Target, a DUF2922 domain-containing protein from Lactobacillus: MAKNTKTTKTLRLTFLDTNNKKNSLTIMTAKPDMEEAEVRSAMTKIASANVFEKEGVGLYHAAQSAAYVERTVSDIFDDSAADKN

Starting binder, a nanobody numbered sequentially along its chain: QVQLQESGGGTVQPGGSLKLSCSAAPENGGGPFTMGWFRQAPGQEREFVAGINLVFDTIYYADSVKGRFTISRDNAMNAVYLQMNSVKAEDTAVYYCAATYNLDGIRRRESYDYWGQGTQVTVSS

The site on the target spans a helical face (A42, K45, I46, A49), strand residues (L11, L25 to I27) and loops (M28 to K31, M34, V51, F52). The binder reaches it with all three CDR loops, and its F33, in CDR1, lies against target I46, A49 and F52. Every structure and outcome here is a computed prediction, and none comes from an assay. Each mutant is built on the incumbent, the best design so far, and compared with it.

N28->L changes a CDR1 residue that only grazes target A49. Carrying this swap, the binder is predicted to bind like the incumbent, which stays. The leucine makes no lasting contact, so its extra hydrophobic surface probably goes unused.

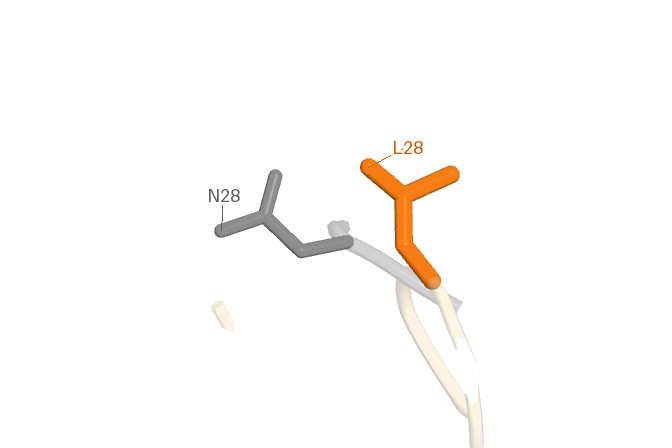
The N28->L swap, with no target residue near enough to draw; in close-ups the old side chain is gray, the new one orange and target residues blue. Here and below, any dashes link polar atoms that lie close in one sampled model; some don't hold up in repeat predictions, and the text doesn't count them.

D57->P + D104->E pairs a CDR2 residue that has no steady contact with a closely engaged one in CDR3. Binder D104 lies against target I27 and M28 and hydrogen-bonds to the backbone of M28 and T29, with a further hydrogen bond to T29. For this mutant, the predicted strength of binding shrinks. E104 loses the packing on target M28 and the bond to the T29 backbone, while P57 stays out of contact and binder F56 picks up target L13. Glutamate may be too long for this backbone edge, though proline could also strain CDR2.

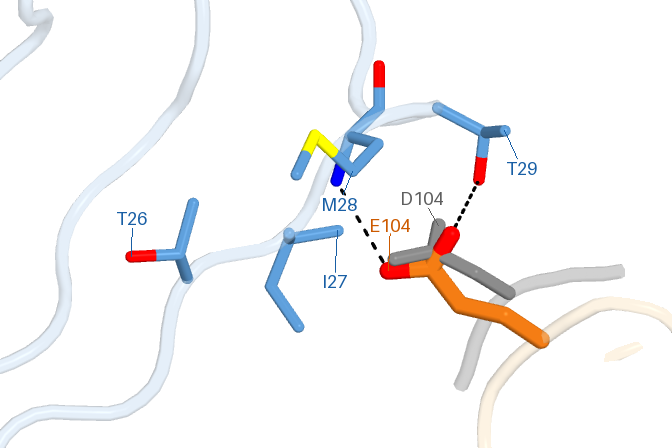
D104->E beside target T26, I27, M28 and T29.

Y101->E + L103->K + D104->H alters three CDR3 residues: Y101 rests on target V51, L103 on target I27 and I46, and D104 on the target's I27 to T29 stretch. Bearing these swaps, the binder is predicted to bind far less strongly. No reliable pose emerges. Putting charges on two hydrophobic contacts and removing a hydrogen-bonding carboxylate could each do harm, and their shares cannot be separated.

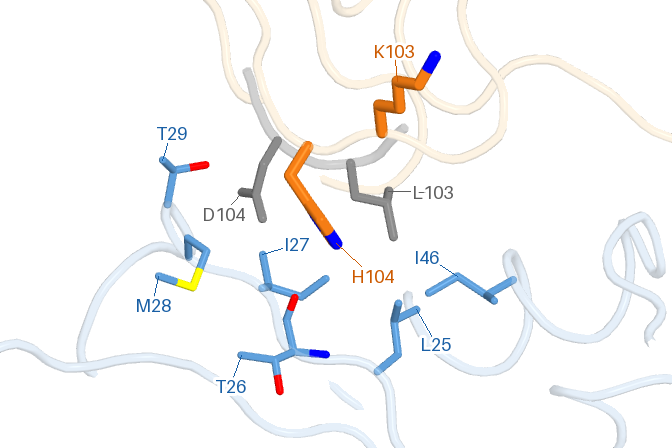
D104->H and L103->K, overlaid on the earlier design's pose, with target L25 to T29 and I46.

Y101->R exchanges the ring on target V51 for a long, positive side chain. The mutant is predicted to bind the target worse, and its placement is uncertain. A valine offers nothing to pair with a charge, so arginine is probably a poor substitute for a broad aromatic surface.

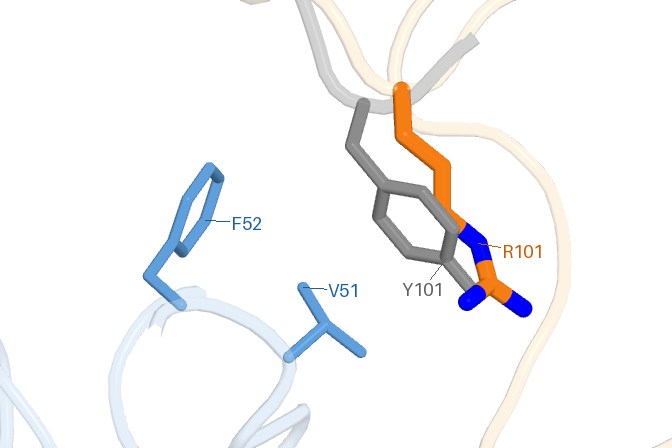
Y101->R near target V51 and F52.

Y101->M puts a flexible, nonpolar chain in place of the same ring on target V51. With methionine here, the binder is expected to bind worse than the incumbent. M101 still touches target V51, while binder F33 gains V51 and loses target I46. Hydrophobicity alone seems insufficient, and the ring's bulk may also help hold F33 against the helix.

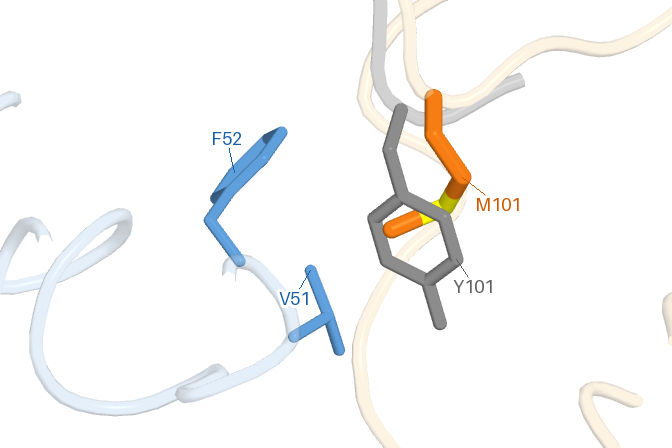
Y101->M near target V51 and F52.

F56->L shrinks the CDR2 residue that sits among target L11, I27, M34 and A42. For this mutant, the computed strength of binding persists, and the incumbent keeps F56. Leucine retains target I27 and M34, gives up L11 and A42, and adds A30. This hydrophobic patch apparently accepts an aliphatic side chain as well as a ring.

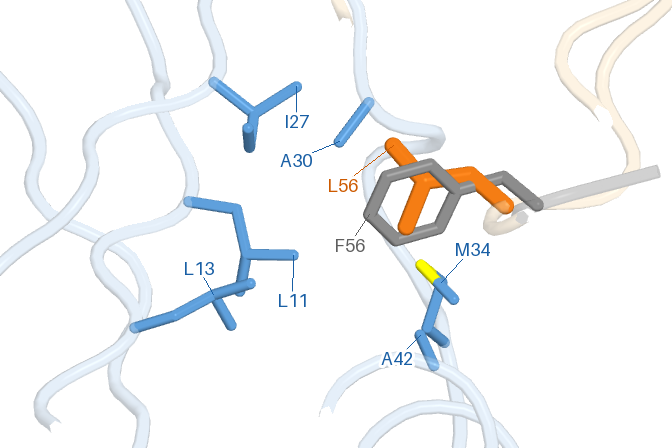
F56->L among target L11, L13, I27, A30, M34 and A42.

V55->T replaces one methyl group with a hydroxyl on the CDR2 residue that presses against target A42 and I46. Bearing this swap, the binder is predicted to bind far less strongly, and it finds no dependable pose. Threonine is nearly the same shape as valine, so polarity is the likely cause. A hydroxyl buried against alanine and isoleucine side chains would give up water without gaining a partner.

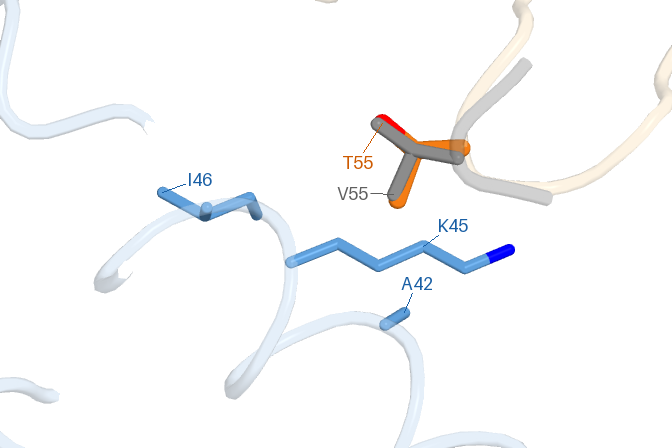
V55->T facing target A42, K45 and I46.

V55->S + Y101->F makes the contact with target A42 and I46 smaller and polar, and removes the hydroxyl from the ring on target V51. The mutant is predicted to bind far worse, with no trustworthy model of the complex. Serine fits the pattern seen with threonine, so little can be concluded about phenylalanine at binder position 101.

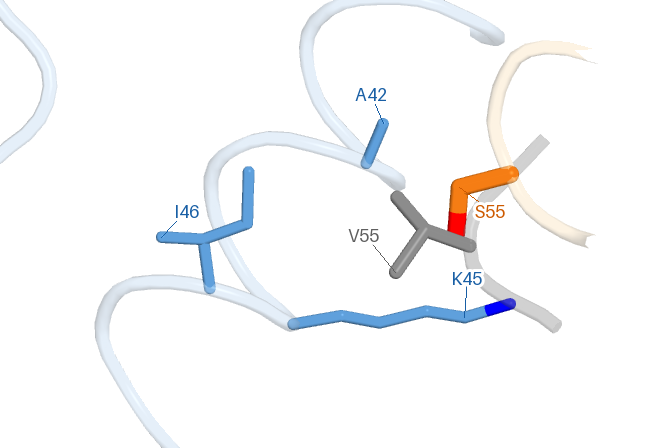
V55->S facing target A42, K45 and I46.

G30->L + V55->I + D57->W enlarges three binder residues. G30, in CDR1, just brushes target A49, V55 meets target A42 and I46, and D57 has no steady partner. Carrying all three, the binder is predicted to bind far worse than the incumbent. Its position on the target is unresolved. Crowding along the helix is plausible, as is the loss of a flexible glycine or of the negative charge, but no swap is isolated.

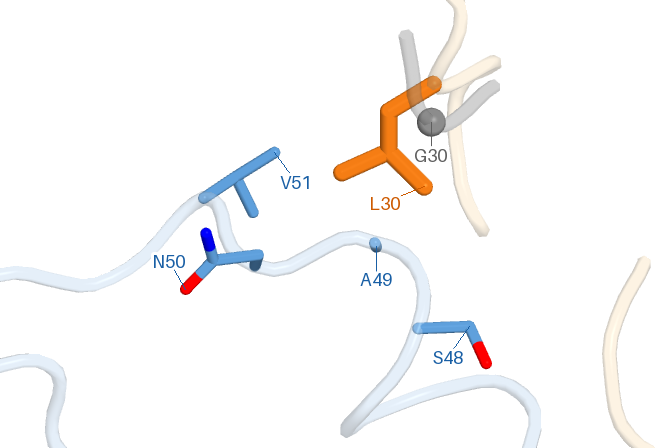
G30->L, overlaid on the earlier design's pose, with target S48, A49, N50 and V51.

G105->Y adds a large ring at a CDR3 position that makes no steady contact. For this mutant, the predicted strength of binding grows, and it becomes the incumbent. Y105 lies over target M28 and T29, and the backbone of binder V55 gains a hydrogen bond to target K45. The ring probably helps by covering loop surface that glycine left bare, right beside the hydrogen bonds of binder D104.

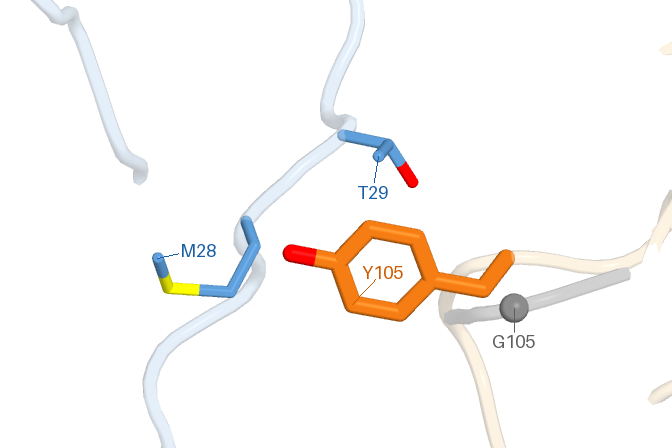
G105->Y beside target M28 and T29.

D57->L removes a CDR2 carboxylate that, in the new incumbent, forms a salt bridge with target K45. Bearing this swap, the binder is expected to bind far less strongly. No convincing pose is found. Leucine cannot balance the lysine's charge, which suggests that D57 matters despite its lack of steady contact in the starting model. Its loss may also have contributed to the results with proline and tryptophan there.

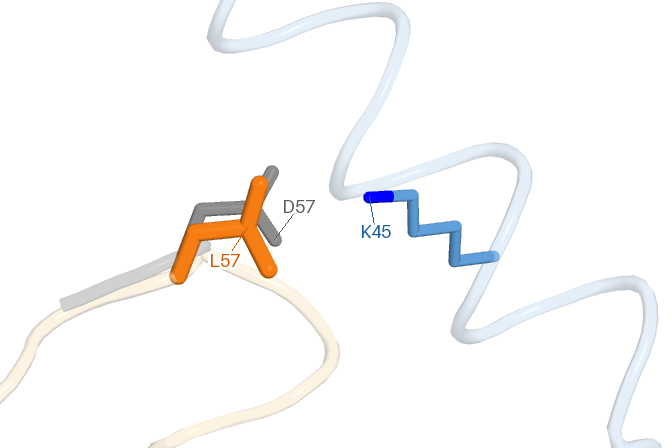
D57->L, overlaid on the earlier design's pose, with target K45.

G30->A + L54->Q changes two residues along the target helix. Binder G30 now shares a backbone-to-backbone hydrogen bond with target A49, and L54, in CDR2, only skims target K45. The mutant is predicted to bind the target better, and both swaps are carried forward. Binder A30 nestles against target A49, the backbone of Q54 takes over from V55 in bonding to target K45, and Y105 adds a backbone hydrogen bond to target T29. Framework R73 also no longer sits close to the like charge of target K45. A small added contact and more comfortable surroundings for the lysine could both help, but neither swap can be credited alone.

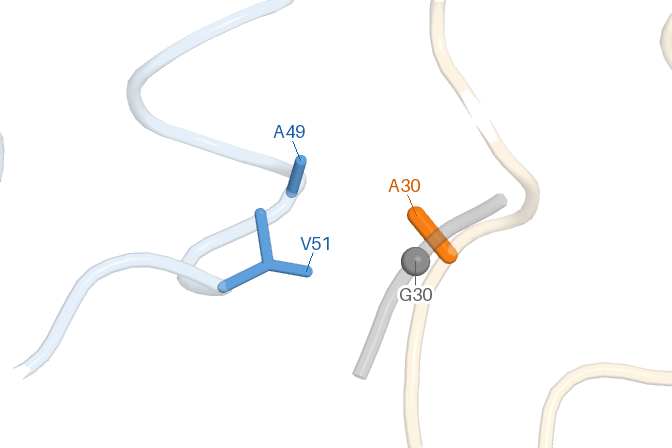
G30->A near target A49 and V51.

V55->R + D104->K puts positive charges at the contact with target A42 and I46 and at the residue bonded to target M28 and T29. With this pair, the binder is predicted to bind far worse than the incumbent, and no pose can be trusted. Arginine would bring bulk and charge to a nonpolar spot near target K45, while lysine cannot accept hydrogen bonds as aspartate does. Either might be enough.

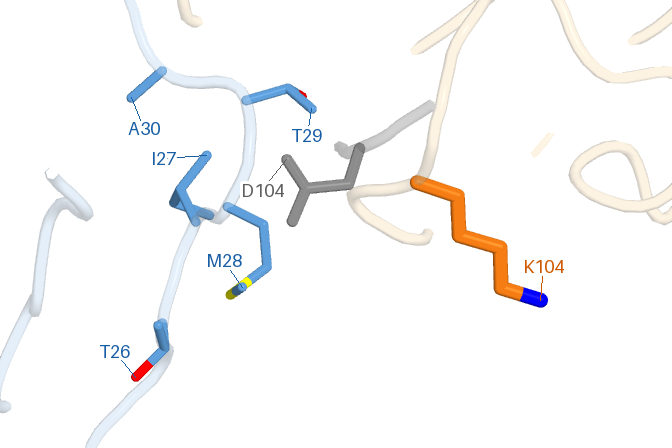
D104->K, overlaid on the earlier design's pose, with target T26 to A30.

F56->Y + Y101->L + L103->Y reshapes three hydrophobic contacts. Binder F56 sits among target L11, I27, M34 and A42, with a backbone hydrogen bond to K31; Y101 covers target V51; and L103 bridges target I27 and I46. For this mutant, the modelled strength of binding shrinks sharply. The complex has no well-defined arrangement. The new tyrosines may crowd nonpolar sites or bury their hydroxyls, and leucine removes the ring at 101, but the cause cannot be narrowed down.

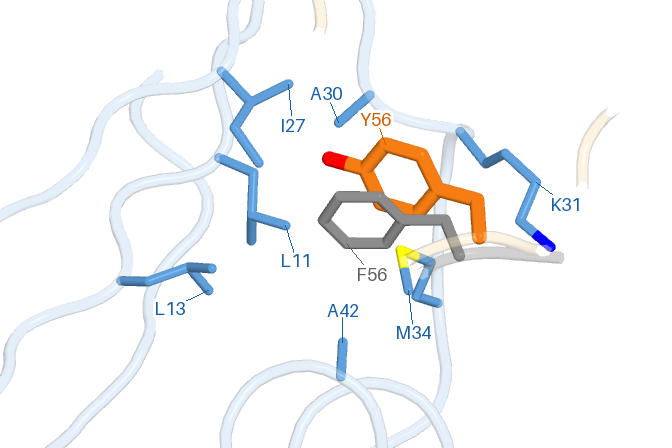
F56->Y among target L11, L13, I27, A30, K31, M34 and A42.

D113->A removes a CDR3 charge that has no steady contact with the target. Bearing this swap, the binder is predicted to bind with essentially unchanged strength, so the incumbent stays. Alanine makes no contact either, consistent with a position outside the interface.

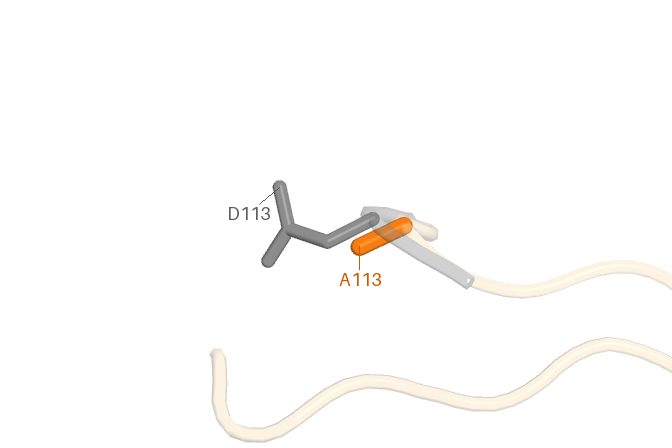
D113->A, with no target residue near enough to draw.

N28->S + T34->V + Y101->W combines two CDR1 positions that lack steady contacts with a larger ring on target V51. The mutant is predicted to bind the target better and becomes the incumbent, with all three swaps. Binder S28 and V34 stay out of contact, and W101 still rests on target V51. A broader aromatic face would fit the poorer predictions for arginine and methionine there. However, no new partner appears, and the CDR1 swaps could act through loop shape.

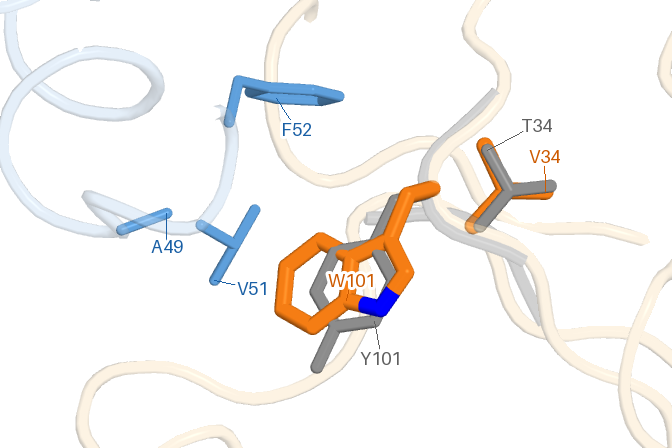
Y101->W and T34->V with target A49, V51 and F52.

V55->Q + D104->M + Y105->Q changes the valine on target A42 and I46, the aspartate bonded to target M28 and T29, and the ring covering those same two residues. Carrying these swaps, the binder is predicted to bind far worse than the incumbent. It cannot be placed with confidence. The likely trouble is mismatched chemistry, with polar amides at two packing positions and a nonpolar chain where hydrogen bonds were made, though the effects are not separable.

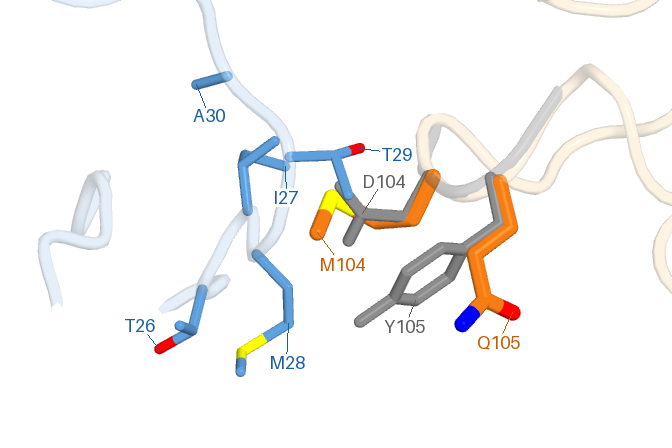
D104->M and Y105->Q, overlaid on the earlier design's pose, with target T26 to A30.

The best design overall carries N28->S + G30->A + T34->V + L54->Q + Y101->W + G105->Y. It is predicted to bind far better than the starting nanobody, and its interface is modelled with confidence.

Its sequence: QVQLQESGGGTVQPGGSLKLSCSAAPESGAGPFVMGWFRQAPGQEREFVAGINQVFDTIYYADSVKGRFTISRDNAMNAVYLQMNSVKAEDTAVYYCAATWNLDYIRRRESYDYWGQGTQVTVSS

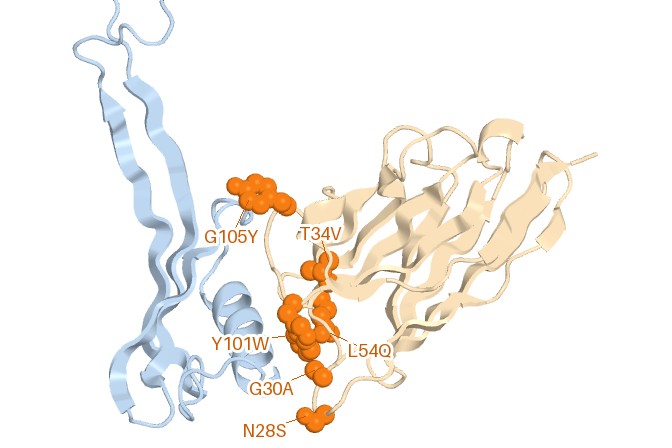
The whole final complex, with the target pale blue, the binder pale orange and side chains that differ from the start as orange spheres.

The predictions favor a binder that covers this target's hydrophobic surface and meets its polar groups at the edges. Target A42 and I46 want a compact nonpolar residue at binder 55, where valine is preferred and even threonine is costly. Binder 56 suits phenylalanine or leucine against target I27 and M34. Binder F33 and L103 both contact target I46 and are worth keeping, although neither is changed in isolation. Large aromatics are favored at binder 101, on target V51, and at 105, over target M28 and T29.

On the polar side, the predictions favor aspartate at binder 57 opposite target K45, and aspartate at 104 against the target's M28 and T29 backbone, though 104 is only ever changed alongside other positions. Binder A30 and Q54 are supported as a pair, while the single swaps at 28 and 113 make little difference. The changes to avoid are polar or charged groups at 55, loss of the acid at 57 or 104, arginine or methionine at 101, and several bulky additions at once along the helix.